User: The target is RNA polymerase sigma-70 factor (Family 1) from Bacteroidales: MDIKDRFEQIYKAYSKPMFLYALSFLISEEEAEDVIQEVFVNFWKDNTYQKIKNEVTKTYLFRSVKNNCLNRLKKKDVLRDRLDLLREDIVEEEMMNWNDELIQEVENEIANMPEQTREIIQAVFFRDLKYQEVADQLGVSINTVKTLLKHGMKYLRERFSGRGDLFLLMVLVK

The starting nanobody, numbered sequentially, is: QVQLVESGGGLVQAGGSLRLSCAASGSTSGILVEGWYRQAPGKQRELVAAISRVGNILYADSVKGRFTLSRDNAKNTVYLQMNSLKPEDTAVYYCNVRALGSYWGQGTQVTVSS

A model of the two together, with the target as the first chain:
Amino acid sequence: MDIKDRFEQIYKAYSKPMFLYALSFLISEEEAEDVIQEVFVNFWKDNTYQKIKNEVTKTYLFRSVKNNCLNRLKKKDVLRDRLDLLREDIVEEEMMNWNDELIQEVENEIANMPEQTREIIQAVFFRDLKYQEVADQLGVSINTVKTLLKHGMKYLRERFSGRGDLFLLMVLVK
Amino acid sequence: QVQLVESGGGLVQAGGSLRLSCAASGSTSGILVEGWYRQAPGKQRELVAAISRVGNILYADSVKGRFTLSRDNAKNTVYLQMNSLKPEDTAVYYCNVRALGSYWGQGTQVTVSS
């Protein structure tokens, strides 16, 4: 397997959850994007990507994001409410407890839905389309969109209740 | 989906106070950033104040020391306490929630008279 193909797979797997983690610190999407770019550039330069297993890669990348974000906040003198930043461990734990098996299960359940329900879920949650836009694209009434979305989300909620934040699982599914 | 209910805008004399509220409902567990933007006539929309999931709060320089953002996690509500209001604070104020995408309130008018 080519080393560039492995790097690309790592980037595809983690860049989005890393961006969301950075956003939970920085608020600014532009800064969060800069952090992700800096972390991956350094990851490439350090040659560590060549021998990385999933458990080491994920931990290294997320810690790099956290450290970069905290350094940026320190430089801006925005750490006046230091107690509020103690919650960053909670967000890190949520992101670090994701696993490929759970994400794959969510993806499989969405893929096994009736086609129209799947398309509606993807349009609303992954492409951020309004209900009327989805209705127009699929050639159905807005009430059909609402009904199918309600049924699909109820099914996912029942299947994954107590196994994690369904919204974060949905974000990580492609 | 996230639904946002804004309240608290209105007309006030310079030096007065207003408190804006934004209650979020629906799929709120994935919210990463919440806060307030404003847009005055003929100007671009600008950030007023925002709070991240970890609790970092960012204020626009023009409102620091006068406005206070707070969050009630039990009610999924953010509050913007606006003190020492100036005519320059006159704008439509929008609640914003950032998750996978962005969700916006309809906006509430704040008018500060001389």

Reply: All structures and outcomes here are computed predictions, and none is confirmed by experiment.

User: What does Ile51Thr in the binder's CDR2 do?

Reply: Computed binding goes down. Ile51 only grazes target Ile27, and the threonine design cannot be placed reliably, so the contacts don't explain the loss.

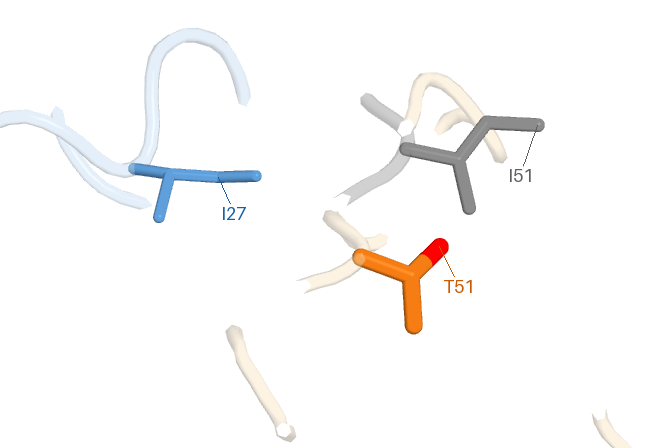
Ile51Thr beside target Ile27, with the old side chain gray, the new one orange and the target blue. These views use one predicted model apiece and draw its polar contacts as dashes; the description keeps to bonds found in a majority of the models.

User: And Arg98Tyr, in CDR3?

Reply: The modelled interaction gets weaker. Arg98 forms a salt bridge with target Glu29. No dependable pose emerges with tyrosine, but losing that charge pairing is a likely cause.

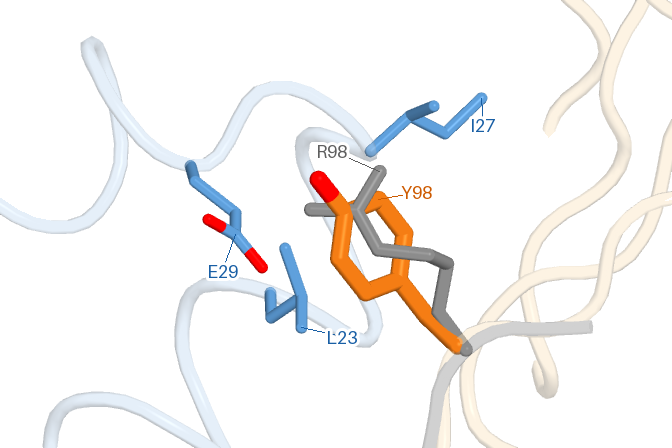
Arg98Tyr overlaid on the earlier pose, near target Leu23, Ile27 and Glu29.

User: What about Val54Thr in CDR2?

Reply: Computed binding goes down sharply. Val54 rests against target Ser24, Phe25, Arg87 and Val91, and its backbone hydrogen-bonds to that of Ser24. Threonine's placement is uncertain. It is similar in size, so its hydroxyl may be unwelcome among these largely nonpolar contacts.

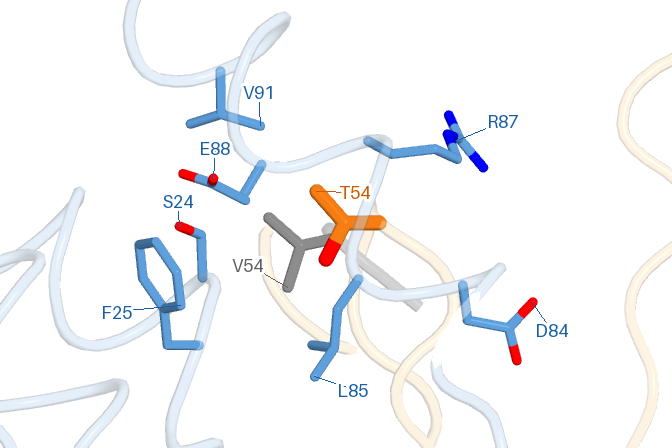
Val54Thr overlaid on the earlier pose, among target Ser24, Phe25, Arg87 and Val91.

User: How does Ser102His in CDR3 fare?

Reply: The modelled interaction gets stronger, and this design becomes the baseline. Serine has no consistent target contact, while histidine just brushes target Glu29. The binder also shifts position, which may matter more than so light a touch.

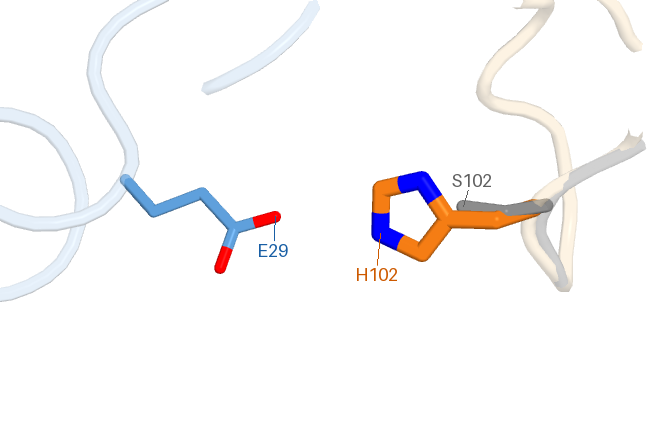
Ser102His near target Glu29, with the old binder overlaid on the new pose.

User: What happens with Asn56Tyr in CDR2?

Reply: Computed binding goes up, so Tyr56 joins the baseline. Asparagine hydrogen-bonds to the backbone of target Phe25 and touches Leu73. Tyrosine instead lies against target Ile27, Leu73 and Lys76, suggesting that its ring covers this nonpolar surface better. The pose shifts too, and binder Arg53 gains a backbone hydrogen bond to target Arg87.

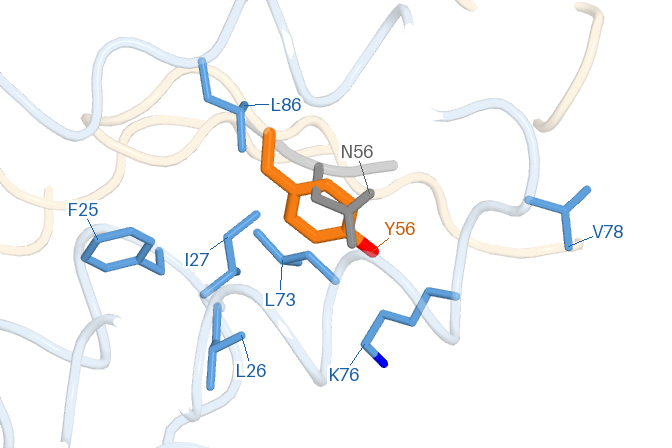
Asn56Tyr among target Phe25, Ile27, Leu73 and Lys76.

User: Suppose Arg53His, Val54Leu and Tyr56Ile come together in CDR2?

Reply: The modelled interaction gets much weaker. In the baseline, Arg53 forms a salt bridge with target Glu94, Val54 bonds to the backbones of target Ser24 and Arg87, and Tyr56 covers the patch around target Leu73. The swaps could disturb any of these, but the design has no reliable pose and no single swap can be blamed.

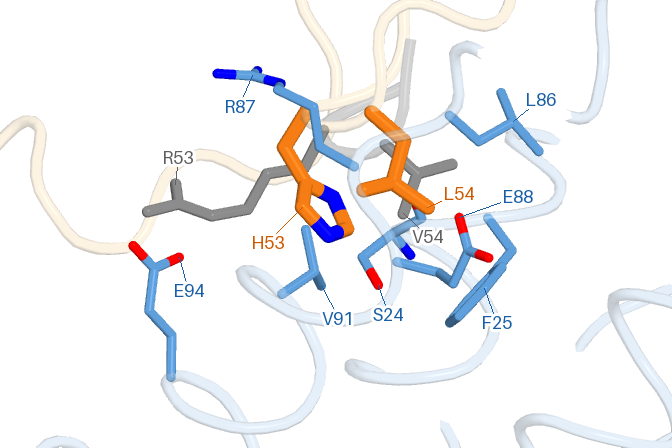
Val54Leu and Arg53His overlaid on the earlier pose, near target Ser24, Arg87, Val91 and Glu94.

User: What does Ser29Phe in CDR1 do?

Reply: Computed binding goes down a long way. Ser29 has no lasting contact to lose, and the new design cannot be positioned with confidence. The ring may crowd the loop, but the contacts offer no explanation.

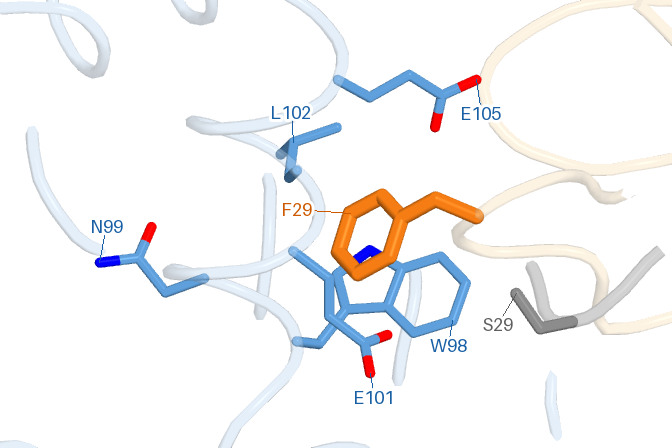
Ser29Phe overlaid on the earlier pose, near target Trp98, Glu101 and Leu102.

User: And Val54Phe, Tyr56Asn and Arg98Leu together?

Reply: They make the modelled interaction far weaker. The swaps enlarge the closely surrounded Val54, remove the ring lying on target Ile27 and Leu73, and take away the charge paired with target Glu29. Each could contribute, though the new arrangement is uncertain.

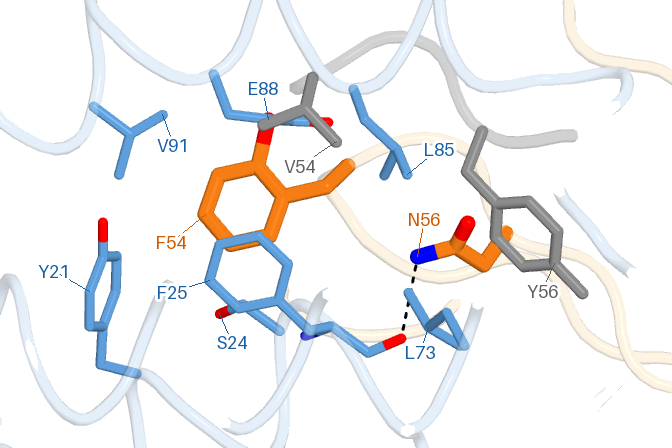
Val54Phe and Tyr56Asn near target Tyr21, Phe25, Leu73 and Val91.

User: What about Ile31Thr and Leu32Arg in CDR1, with Gly55Lys in CDR2?

Reply: Computed binding goes down steeply, with no trustworthy pose. Beforehand, Ile31 has no regular partner, Leu32 sits against target Leu20 and Ser24, and Gly55 skims target Leu86. Long, charged side chains may suit those leucines poorly, but the effects cannot be separated.

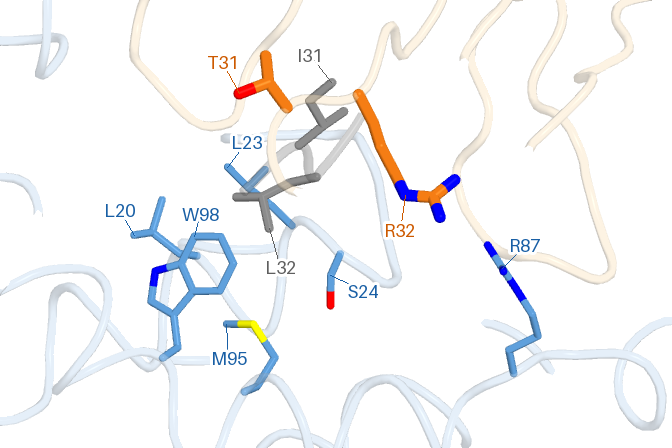
Leu32Arg and Ile31Thr overlaid on the earlier pose, near target Leu20, Leu23 and Ser24.

User: How does Ser29Thr compare with the baseline?

Reply: Computed binding is essentially unchanged, so serine stays. Threonine lightly touches target Glu94 where serine has no steady partner, and binder Leu100 gains contact with target Phe167. Neither brings a clear benefit.

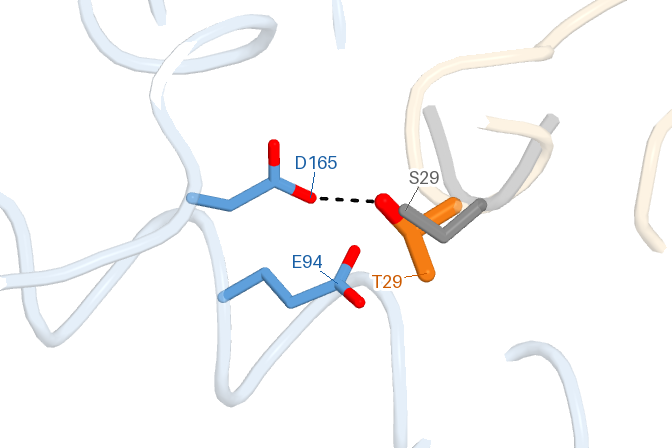
Ser29Thr near target Glu94 and Asp165, with the old binder overlaid on the new pose.

User: What happens with Ser29Lys, Gly30His and Arg53Lys?

Reply: The modelled interaction gets stronger, and all three enter the baseline. Position 29 still has no steady contact. His30, unlike glycine, lies against target Trp98 and hydrogen-bonds to Glu101. Lys53 keeps the salt bridge to target Glu94 and the backbone bond to Ser24, losing the bond to Arg87 but reaching Met95.

As the pose shifts, binder Leu32 picks up target Leu23 and Met95, and binder Tyr56 reaches target Leu79. This broader nonpolar contact may help, though no swap can be credited alone.

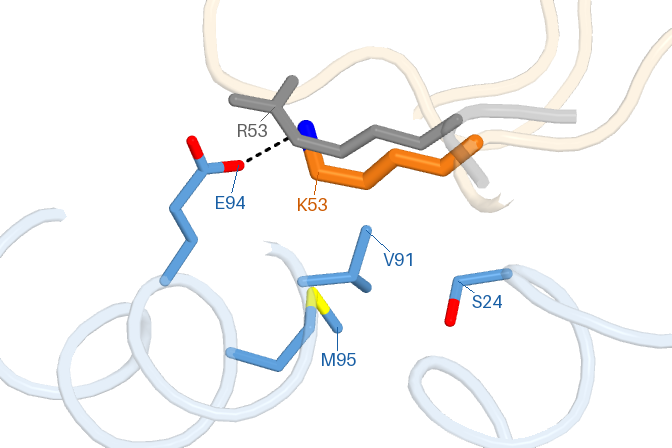
Arg53Lys among target Ser24, Val91, Glu94 and Met95.

User: And Tyr56Trp?

Reply: Computed binding goes down heavily. Tyr56 now nestles among target Leu26, Ile27, Leu73, Lys76 and Leu79. Tryptophan yields no convincing pose, perhaps because its double ring is too bulky for that space.

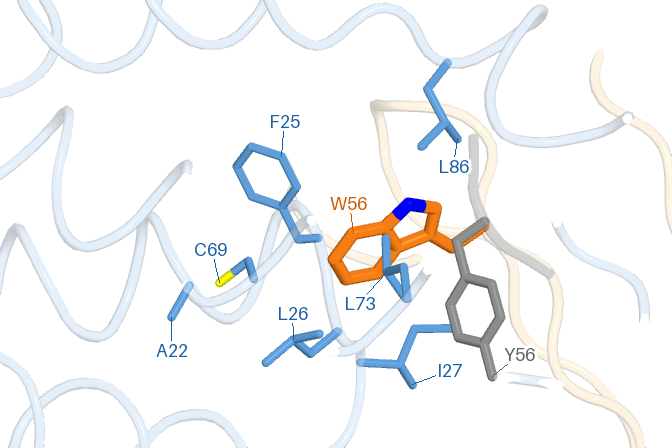
Tyr56Trp overlaid on the earlier pose, near target Leu26, Ile27 and Leu73.

User: What does Arg98Leu do by itself?

Reply: The modelled interaction becomes much weaker. Arg98 leans on target Leu23 while pairing with Glu29. Leucine, whose placement is unresolved, could offer nonpolar contact but no salt bridge. Together with the tyrosine result, this suggests that the positive charge matters.

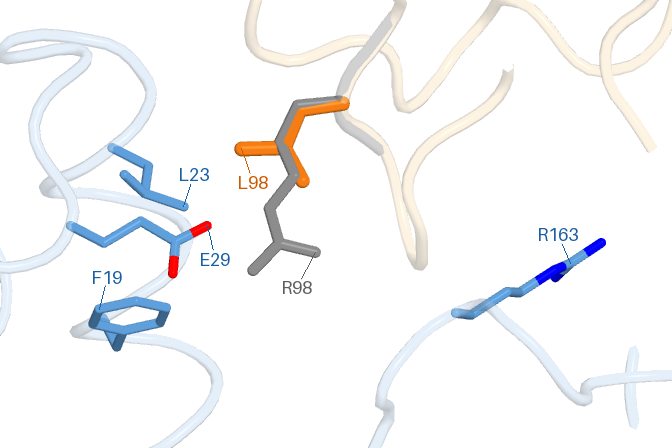
Arg98Leu overlaid on the earlier pose, near target Leu23 and Glu29.

User: And Val54Phe by itself?

Reply: Computed binding goes down by a wide margin. Phenylalanine reaches target Tyr21 and keeps the backbone bond to Ser24, but loses valine's bond to Arg87 and its contacts with Leu86 and Glu88. Binder His30, Leu32 and Tyr56 also lose touch with target Trp98, Met95 and Leu79, respectively. The larger ring seems to unsettle the wider interface.

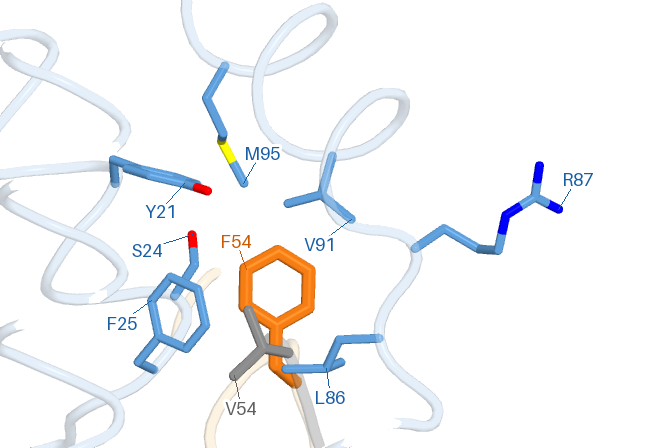
Val54Phe among target Tyr21, Ser24, Phe25, Arg87 and Val91.

User: What about His30Ser in CDR1?

Reply: The modelled interaction holds about level, and the baseline keeps histidine. Serine gives up the contacts with target Trp98 and Glu101 and only grazes Glu105, which binder Leu100 now also touches. Histidine's contacts therefore appear dispensable, or their loss is offset.

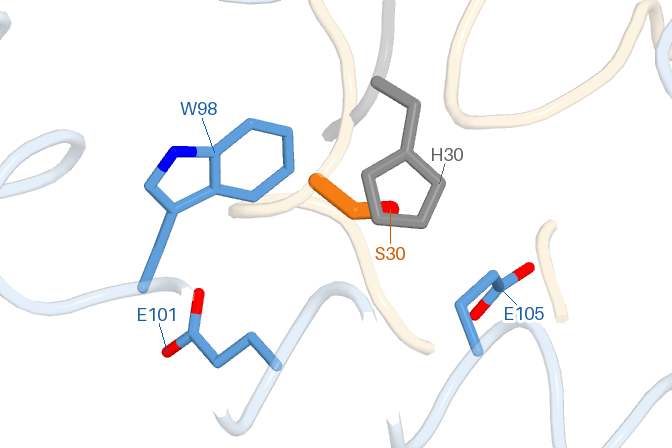
His30Ser near target Trp98, Glu101 and Glu105.

User: Which design comes out best overall?

Reply: The one carrying Ser29Lys, Gly30His, Arg53Lys, Asn56Tyr and Ser102His. Its modelled interaction is far stronger than the starting nanobody's, and its interface is predicted with moderate confidence.

Its sequence is: QVQLVESGGGLVQAGGSLRLSCAASGSTKHILVEGWYRQAPGKQRELVAAISKVGYILYADSVKGRFTLSRDNAKNTVYLQMNSLKPEDTAVYYCNVRALGHYWGQGTQVTVSS

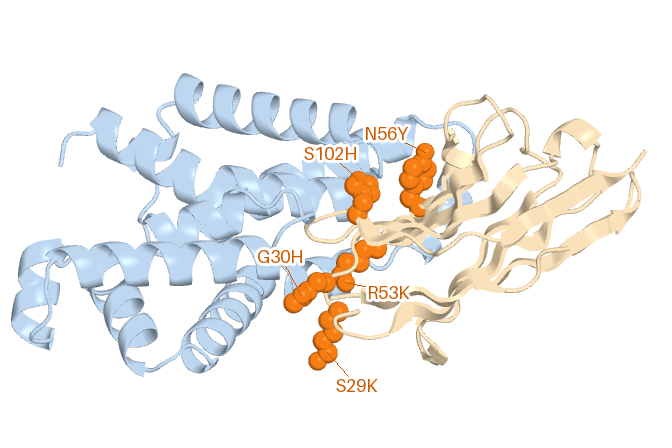
The final complex, with the target pale blue, the binder pale orange and the changed side chains as orange spheres.

User: So what does this target want from a binder?

Reply: The predictions favor an interface centered on CDR2, where binder Ser52, Lys53 and Val54 hydrogen-bond to the target backbone around Ser24. Position 54 does best with compact, nonpolar valine, and position 56 with tyrosine spread between target Ile27 and Leu73. Arginine at binder position 98 pairs with target Glu29. A positive side chain at 53 pairs with target Glu94, although that position is never swapped alone. Binder Leu32 and Leu100 add nonpolar contact around target Trp98, while position 30 accepts histidine or serine.

The predictions disfavor a polar or bulky residue at binder position 54, tryptophan at 56, phenylalanine at 29, threonine at 51 and loss of the positive charge at 98.